Target, Pseudomonas energy transducer TonB: MFRFFLTVTFAFVFLGATAGCSSTADQEKKLIVGLTEHLTKFKIYPVASQLAGIEGTNKLRFTIDGDGNVVSYELVQSSGSADLDAATLELFRRAQPLPKPPAGLMKDGPITITAPLIYSLDGNI

Starting nanobody, numbered sequentially along the chain: QVQLQESGGGLVQPGGSLRLSCAASGFTVSGNPMGWFRQAPGKEREFVAASLGAGGNKNYADSVKGRFTISTDNAKNTVYLQMNSLNSGDTAVYYCAAIFTTKVNFYNPRSYDYWGQGTQVTVSS

Structure prediction before any mutation:
């Protein structure tokens, strides 16, 4: 009785929705990987902080538009070191322009990303 | 003391060009985000353009995209706004502004800590 009905449901609902959802999740992952690789090119450990053994992690939250332009940013977590915090902000400015986000992520407007920046010394106990 | 001094305003014919300058003192333009805003009579101050610093992506209001260009000369500690293809809608007082905080929205005038006194641009029809 309802078995001929399944053909219509199958074609409409899951192909469109699944493609959209899978494409968005894959595009977000691709963006995060691309941004991480891009920012890493510009990461510099301040020499004075390195020699003084100063370590920390800060977090930068930023919003980008479809062209990769920064709309807003905030240092949402300090490393506890003004020098390391300044290094992250300088890195972010040097790393412009950012990679252009995939168009599928931008259909609802600008997107916001939070990136941790880790300053750690190898071989430090 | 932080100071911003705009210059280069004036009267211009429709379709003409004008270059605004913003000389900064008390800080470096390379180390701080800079913006241009404008205010027409009876209207709120509106975003025109912003720069994160040398080599960074630049943000423009949609109404000026492709016509206006923000740039910096770090040696002169000066920010410029090149305005091309001017029309009557561009008539306003133009303000240079600087951001010193770690929480930044380039489109929001409340993110800008220091402002110049403004320079009048008049496009006569």
């Amino acid at each position: 009785m309802f078995r001929f009905f399944l053909t219509v449901t199958f074609a409409f609902v899951f192909l469109g929705a699944t493609a959209g959802c899978s494409s968005t999740a894959d595009q977000e992952k691709k963006l995060i990987v691309g941004l991480t690789e891009h920012l890493t090119k510009f990461k510099i450990y301040p020499v004075a902080s390195q020699l003084a053994g100063i370590e920390g992690t800060n977090k930068l939250r930023f919003t980008i538009d479809g062209d990769g332009n920064v709309v807003s940013y905030e240092l949402v977590q300090s490393s506890g070191s003004a020098d390391l915090d300044a290094a992250t902000l300088e890195l972010f400015r040097r790393a412009q322009p950012l990679p252009k986000p995939p168009a599928g992520l931008m259909k609802d407007g600008p997107i916001t990303i939070t990136a941790p920046l880790i300053y750690s010394l190898d071989g430090n106990i | 003391q932080v100071q911003l001094q705009e210059s280069g305003g004036g009267l211009v014919q429709p379709g003409g060009s004008l270059r605004l300058s913003c000389a900064a003192s008390g800080f470096t333009v390379s180390g701080n985000p800079m913006g241009w805003f404008r205010q027409a009579p009876g209207k709120e101050r509106e975003f025109v353009a912003a720069s994160l610093g040398a080599g960074g992506n630049k943000n423009y209001a949609d109404s000026v995209k492709g016509r206006f260009t923000i740039s910096t000369d770090n040696a002169k500690n000066t920010v410029y706004l090149q305005m091309n293809s001017l029309n009557s809608g561009d008539t306003a007082v133009y303000y240079c502004a600087a951001i010193f905080t770690t929480k930044v929205n380039f489109y929001n005038p409340r993110s800008y800590d220091y402002w110049g006194q403004g320079t009048q641009v008049t496009v006569s029809s």

All structures and binding outcomes here were computed rather than measured.

## Mutant 1

With lysine 103 changed to serine in CDR3, this binder was predicted to grip the target far worse. The lysine had packed against the target's Glu74, whereas the mutant had no reliable bound position. Serine probably lacked the reach, and perhaps the positive charge, to suit that acidic neighbour. The starting design remained the running best.

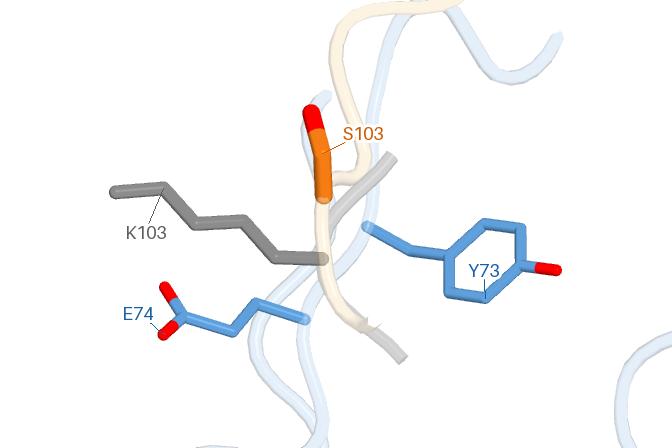
Lysine 103 (gray) to serine (orange), overlaid on the earlier pose, with target Tyr73 and Glu74 in blue. Only one of the repeated predictions is pictured each time, with dashes for its possible hydrogen bonds; the description keeps to bonds found in a majority of the models.

## Mutant 2

Predicted binding after changing asparagine 105 to aspartate in CDR3 was far stronger. Asparagine had rested against the target's Ser72, while aspartate only grazed Val71 and Ser72. The substitution added a negative charge with little change in shape, and these light contacts did not explain the gain. This mutant became the running best, and Asp105 was carried forward.

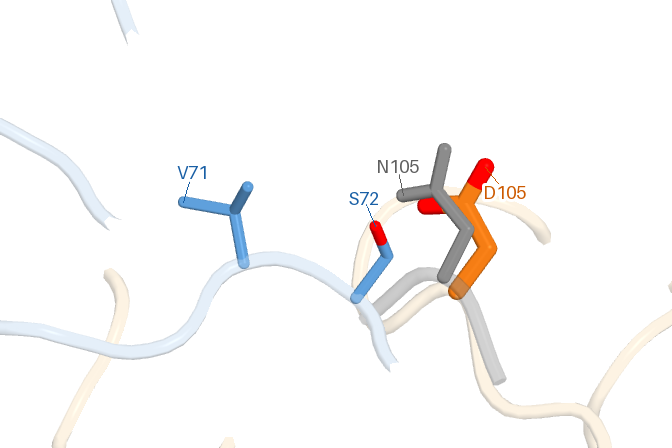
Asparagine 105 to aspartate, beside target Val71 and Ser72.

## Mutant 3

The aspartate 105 to serine mutant showed a large loss of predicted affinity. Aspartate had only brushed the target's Val71 and Ser72, yet with serine the binder could not be placed with confidence. The carboxylate may have mattered in a way that direct contacts did not reveal, and it was kept.

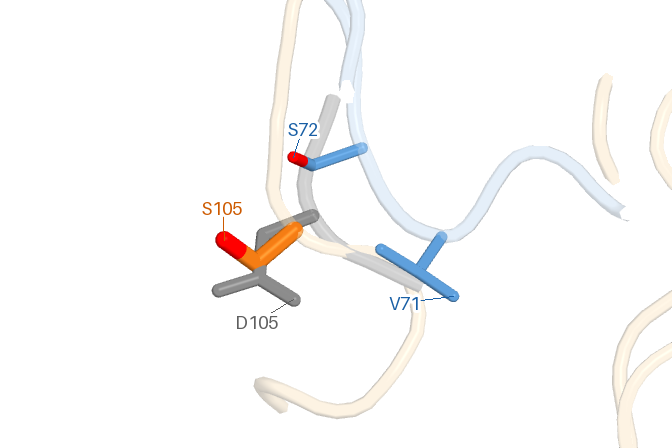
Aspartate 105 to serine, overlaid on the earlier pose, with target Val71 and Ser72.

## Mutant 4

With threonine 102 changed to proline in CDR3, the binder's modelled grip was far worse. Threonine had made a backbone-to-backbone hydrogen bond with the target's Leu75 and packed against Leu89. No dependable complex emerged with proline, which lacks a backbone NH and restricts the chain's angles, so it may have distorted the loop. Thr102 stayed.

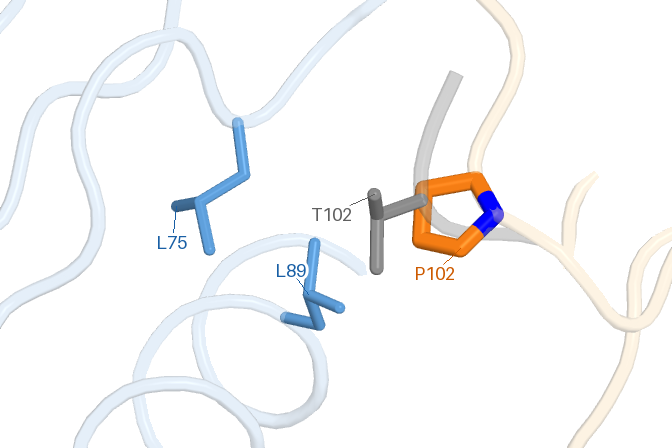
Threonine 102 to proline, overlaid on the earlier pose, with target Leu75 and Leu89.

## Mutant 5

Binding after changing lysine 103 to serine, this time alongside Asp105, was predicted to be far weaker. In the running best, lysine still lay against the target's Glu74, and shortening it again left the binding position uncertain. Asp105 evidently did not make the lysine dispensable.

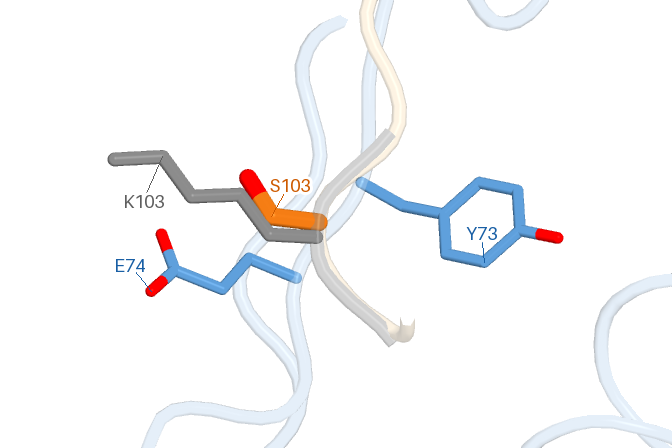
Lysine 103 to serine, near target Tyr73 and Glu74.

## Mutant 6

Changing asparagine 57 to serine in CDR2 brought a large drop in predicted affinity. Asparagine had packed against the target's Asn69, Val70 and Gln96 and hydrogen-bonded to the Val70 backbone. The mutant gave no trustworthy pose. Serine can also form hydrogen bonds, but was probably too short to serve these loop residues in the same way.

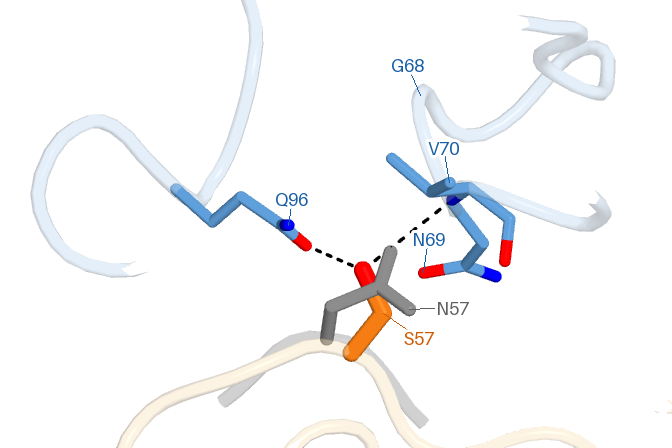
Asparagine 57 to serine, with target Gly68, Asn69, Val70 and Gln96.

## Mutant 7

With asparagine 57 changed to tryptophan, the binder was expected to grip worse than the running best. Tryptophan still packed against the target's Val70 and Gln96, but gave up the Asn69 contact and the hydrogen bond to the Val70 backbone. The binder's Asn59 also lost its bond to that backbone, and its Phe106 stopped packing against target Val71. The bulky ring seemed to preserve some packing while disturbing its neighbours, and Asn57 was retained.

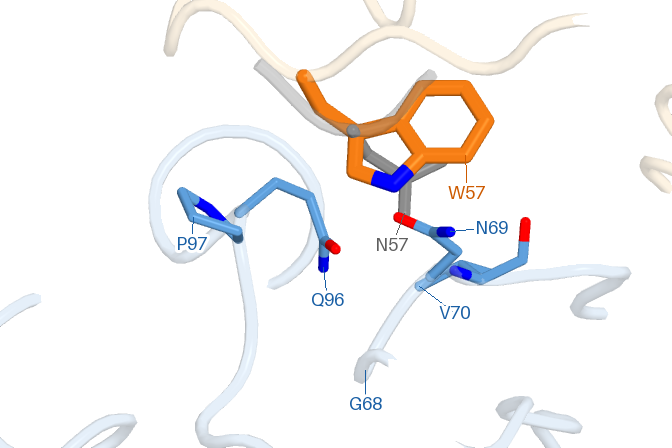
Asparagine 57 to tryptophan, with target Gly68, Asn69, Val70, Gln96 and Pro97.

## Mutant 8

Computed binding after changing aspartate 105 to isoleucine was far weaker. Aspartate's glancing contact with the target's Val71 and Ser72 gave way to an uncertain placement of the binder. An amide, a small hydroxyl and a branched hydrocarbon had now all fared much worse here, suggesting that the negative charge mattered, although no partner for it was apparent.

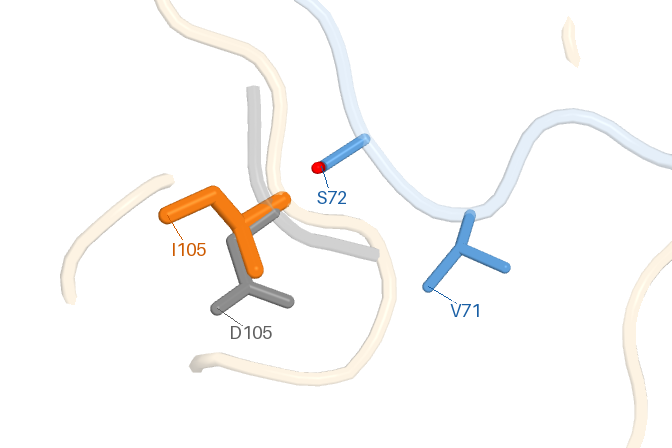
Aspartate 105 to isoleucine, beside target Val71 and Ser72.

## Mutant 9

The lysine 103 to histidine mutant had much lower predicted affinity. Lysine had packed against the target's Glu74, but no convincing complex was found with histidine. Its ring is shorter, stiffer and mostly uncharged at neutral pH, which probably made it a poor replacement beside a glutamate.

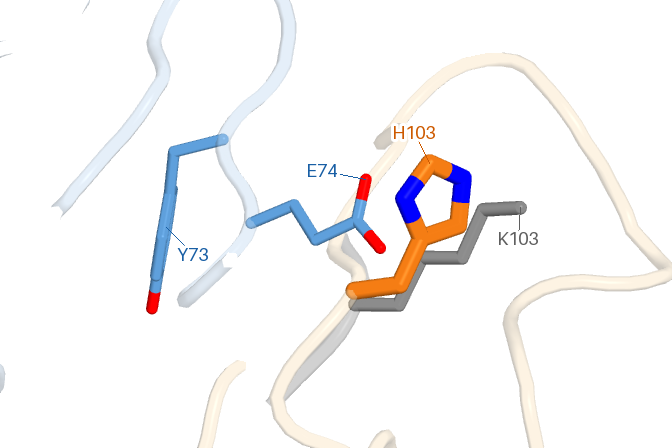
Lysine 103 to histidine, near target Tyr73 and Glu74.

## Mutant 10

With threonine 102 changed to tryptophan, the predicted grip was far worse. Threonine had bonded to the backbone of the target's Leu75 and touched Leu89, while the mutant's position was unresolved. Unlike proline, tryptophan kept the backbone NH, so crowding was the likelier problem. Together, the two substitutions suggested a need for a compact residue with an ordinary backbone.

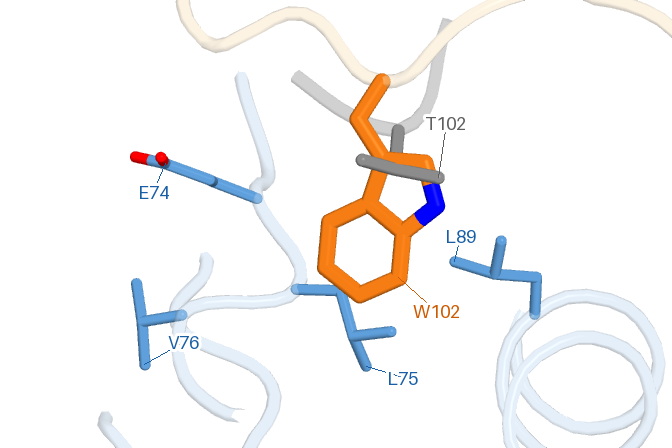
Threonine 102 to tryptophan, overlaid on the earlier pose, with target Glu74, Leu75, Val76 and Leu89.

## Mutant 11

Modelled binding after changing proline 33 to isoleucine in CDR1 was far weaker. Proline had made only marginal contact with the target's Tyr73, yet the mutant had no credible bound arrangement. So small a contact did not explain the loss. Proline's rigid ring may instead have helped to hold the binder's own loop in shape.

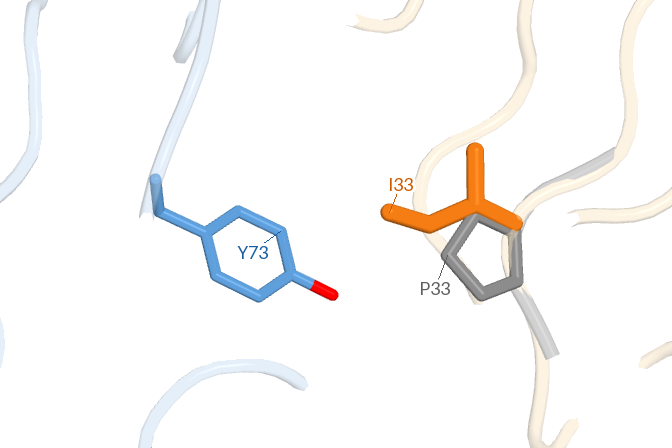
Proline 33 to isoleucine, overlaid on the earlier pose, with target Tyr73.

## Mutant 12

The proline 33 to leucine substitution led to a steep fall in predicted affinity. Where proline had skimmed the target's Tyr73, leucine yielded no reliable interface. Moving the side chain's branch farther from the backbone than in isoleucine offered no rescue, consistent with a need for proline's rigidity or small size. Pro33 stayed.

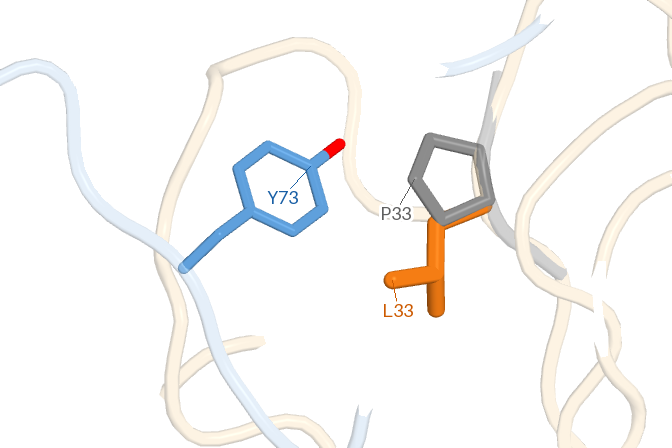
Proline 33 to leucine, overlaid on the earlier pose, with target Tyr73.

## Mutant 13

With tyrosine 107 changed to isoleucine in CDR3, the binder was predicted to hold the target far less well. Tyrosine had lain against the target's Val71, and the mutant could not be positioned reliably. Although isoleucine is a reasonable chemical partner for valine, it may have lacked the reach and broad face of the aromatic ring. Tyr107 was kept.

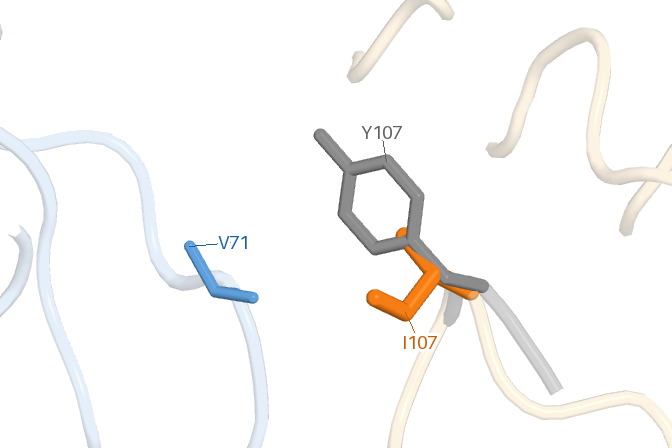
Tyrosine 107 to isoleucine, beside target Val71.

## Mutant 14

Binding after changing lysine 103 to threonine was computed to be far weaker. Like serine and histidine, threonine removed the side chain that had met the target's Glu74 and left the complex in doubt. All three lacked both lysine's length and its full positive charge, so the results could not separate those properties. The running best kept Lys103.

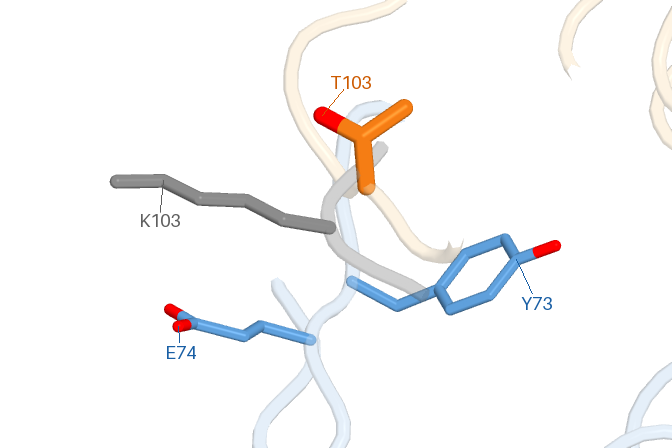
Lysine 103 to threonine, overlaid on the earlier pose, with target Tyr73 and Glu74.

## Mutant 15

Changing leucine 52 to phenylalanine in CDR2 gave a gain in predicted affinity. Both side chains packed against the same target residues: Tyr73 on the strand, Phe92 and Arg93 on the helix, and Gln96 in the following loop. The larger, flat ring probably filled this space more fully and suited its aromatic neighbours. The backbone of the binder's Lys58 also gained a hydrogen bond to target Asn69. This mutant, carrying Phe52 and Asp105, became the running best.

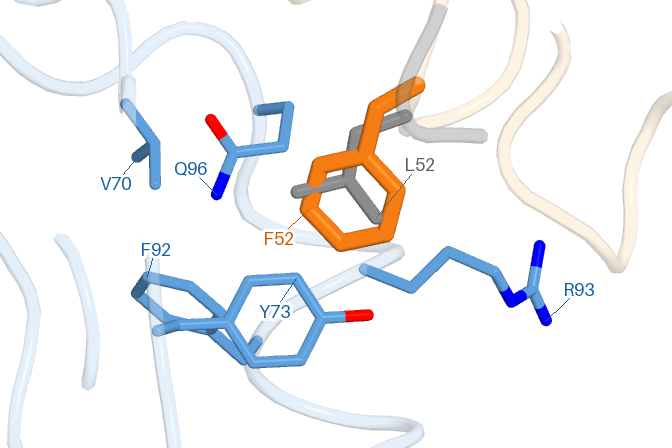
Leucine 52 to phenylalanine, among target Val70, Tyr73, Phe92, Arg93 and Gln96.

## Mutant 16

With phenylalanine 106 changed to proline in CDR3, the modelled grip was far worse than that of the new running best. Phenylalanine had packed against the target's Val70, Val71 and Tyr73 and formed a backbone-to-backbone hydrogen bond with Val71. The mutant had no well-defined binding position. Proline removed both the aromatic ring and the backbone NH, and either loss could have contributed.

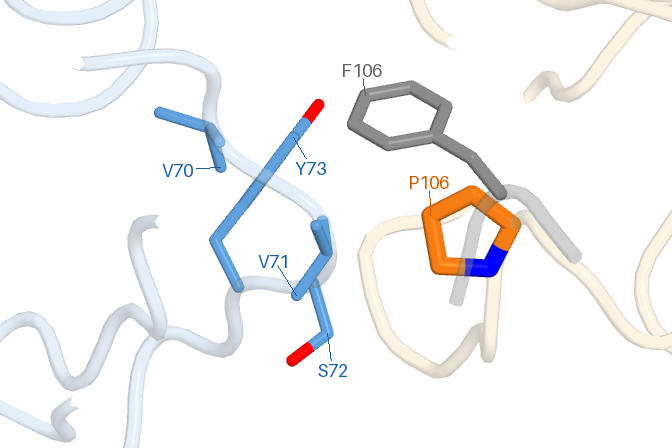
Phenylalanine 106 to proline, overlaid on the earlier pose, with target Val70, Val71, Ser72 and Tyr73.

## Mutant 17

Predicted binding after changing phenylalanine 106 to tyrosine was weaker. Tyrosine kept the packing against the target's Val70 and Val71 and the backbone bond to Val71, but traded Tyr73 for packing and a hydrogen bond with Gln96. Elsewhere, the binder's Gly31 gained a backbone hydrogen bond to target Arg93, and its Asp105 settled against Ser72. However, the binder's Phe52 lost its packing against target Tyr73 and Phe92. Accommodating the hydroxyl apparently cost more in aromatic packing than the new polar contacts returned.

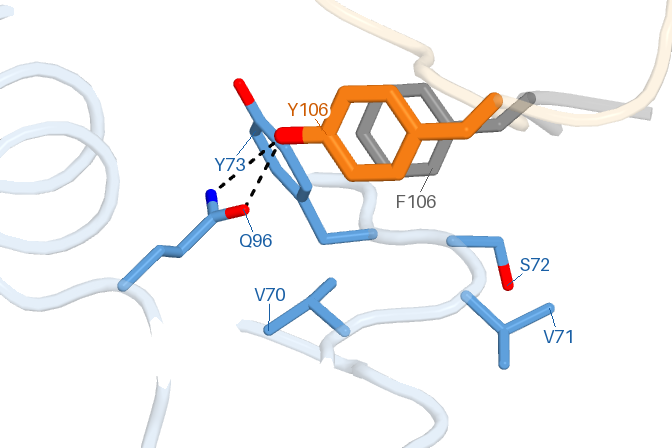
Phenylalanine 106 to tyrosine, with target Val70, Val71, Ser72, Tyr73 and Gln96.

## Mutant 18

The phenylalanine 106 to methionine mutant showed a large loss of predicted affinity. Methionine preserved the backbone bond with the target's Val71 but lost the packing against Val70, Val71 and Tyr73. This suggested that the backbone bond alone was insufficient, and that a flexible hydrophobic chain could not stand in for the ring. Phe106 was retained.

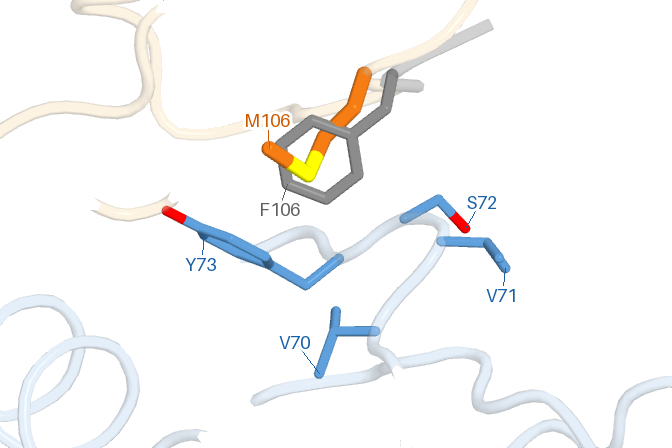
Phenylalanine 106 to methionine, with target Val70, Val71, Ser72 and Tyr73.

## What the predictions favored

The best design overall combined asparagine 105 to aspartate with leucine 52 to phenylalanine. It was predicted to bind far better than the starting nanobody, and its interface was modelled with confidence.

Final sequence: QVQLQESGGGLVQPGGSLRLSCAASGFTVSGNPMGWFRQAPGKEREFVAASFGAGGNKNYADSVKGRFTISTDNAKNTVYLQMNSLNSGDTAVYYCAAIFTTKVDFYNPRSYDYWGQGTQVTVSS

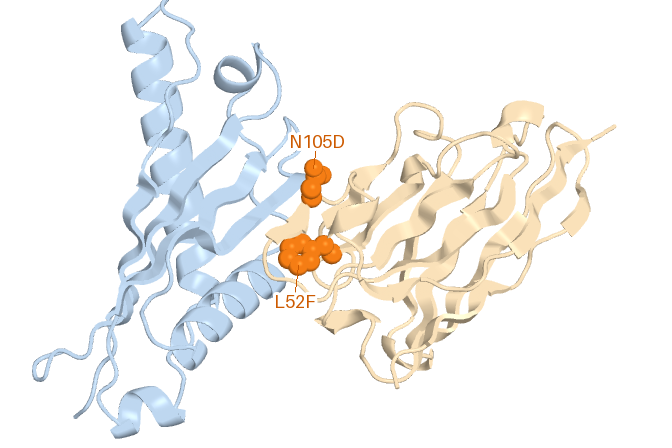
The whole final complex, with the target in pale blue, the binder in pale orange and its substituted Phe52 and Asp105 side chains as orange spheres.

The predictions favored a binder whose CDR3 ran along the target strand from Val71 to Leu75. In the final design, the binder's Val104 and Phe106 paired backbone to backbone with target Tyr73 and Val71, respectively. Around them, its Thr102 packed against Leu89, Lys103 against Glu74 and Tyr107 against Val71. CDR2 held the adjoining target loop, with Asn57 and Asn59 hydrogen-bonding to the Val70 backbone and the Lys58 backbone bonding to Asn69. In CDR1, the Ser30 backbone bonded to Arg93 on the target helix.

The preferred binder side chains were phenylalanines at 52 and 106, both against target Tyr73, with tyrosine at 107, a long, positively charged lysine at 103 and a hydrogen-bonding asparagine at 57. Compact threonine at 102, proline at 33 and aspartate at 105 were also favored, the last two despite making little direct contact. Val104 and Asn59 were never varied, so alternatives there remained untested.

The predictions argued against proline at 102 or 106, tryptophan at 57 or 102, larger aliphatic residues at 33, shorter side chains at 57 or 103, neutral ones at 105, and removing the ring at 106 or 107. At 106, even an added hydroxyl was disfavored, which suggested preserving the aromatic packing around target Tyr73 before seeking extra hydrogen bonds.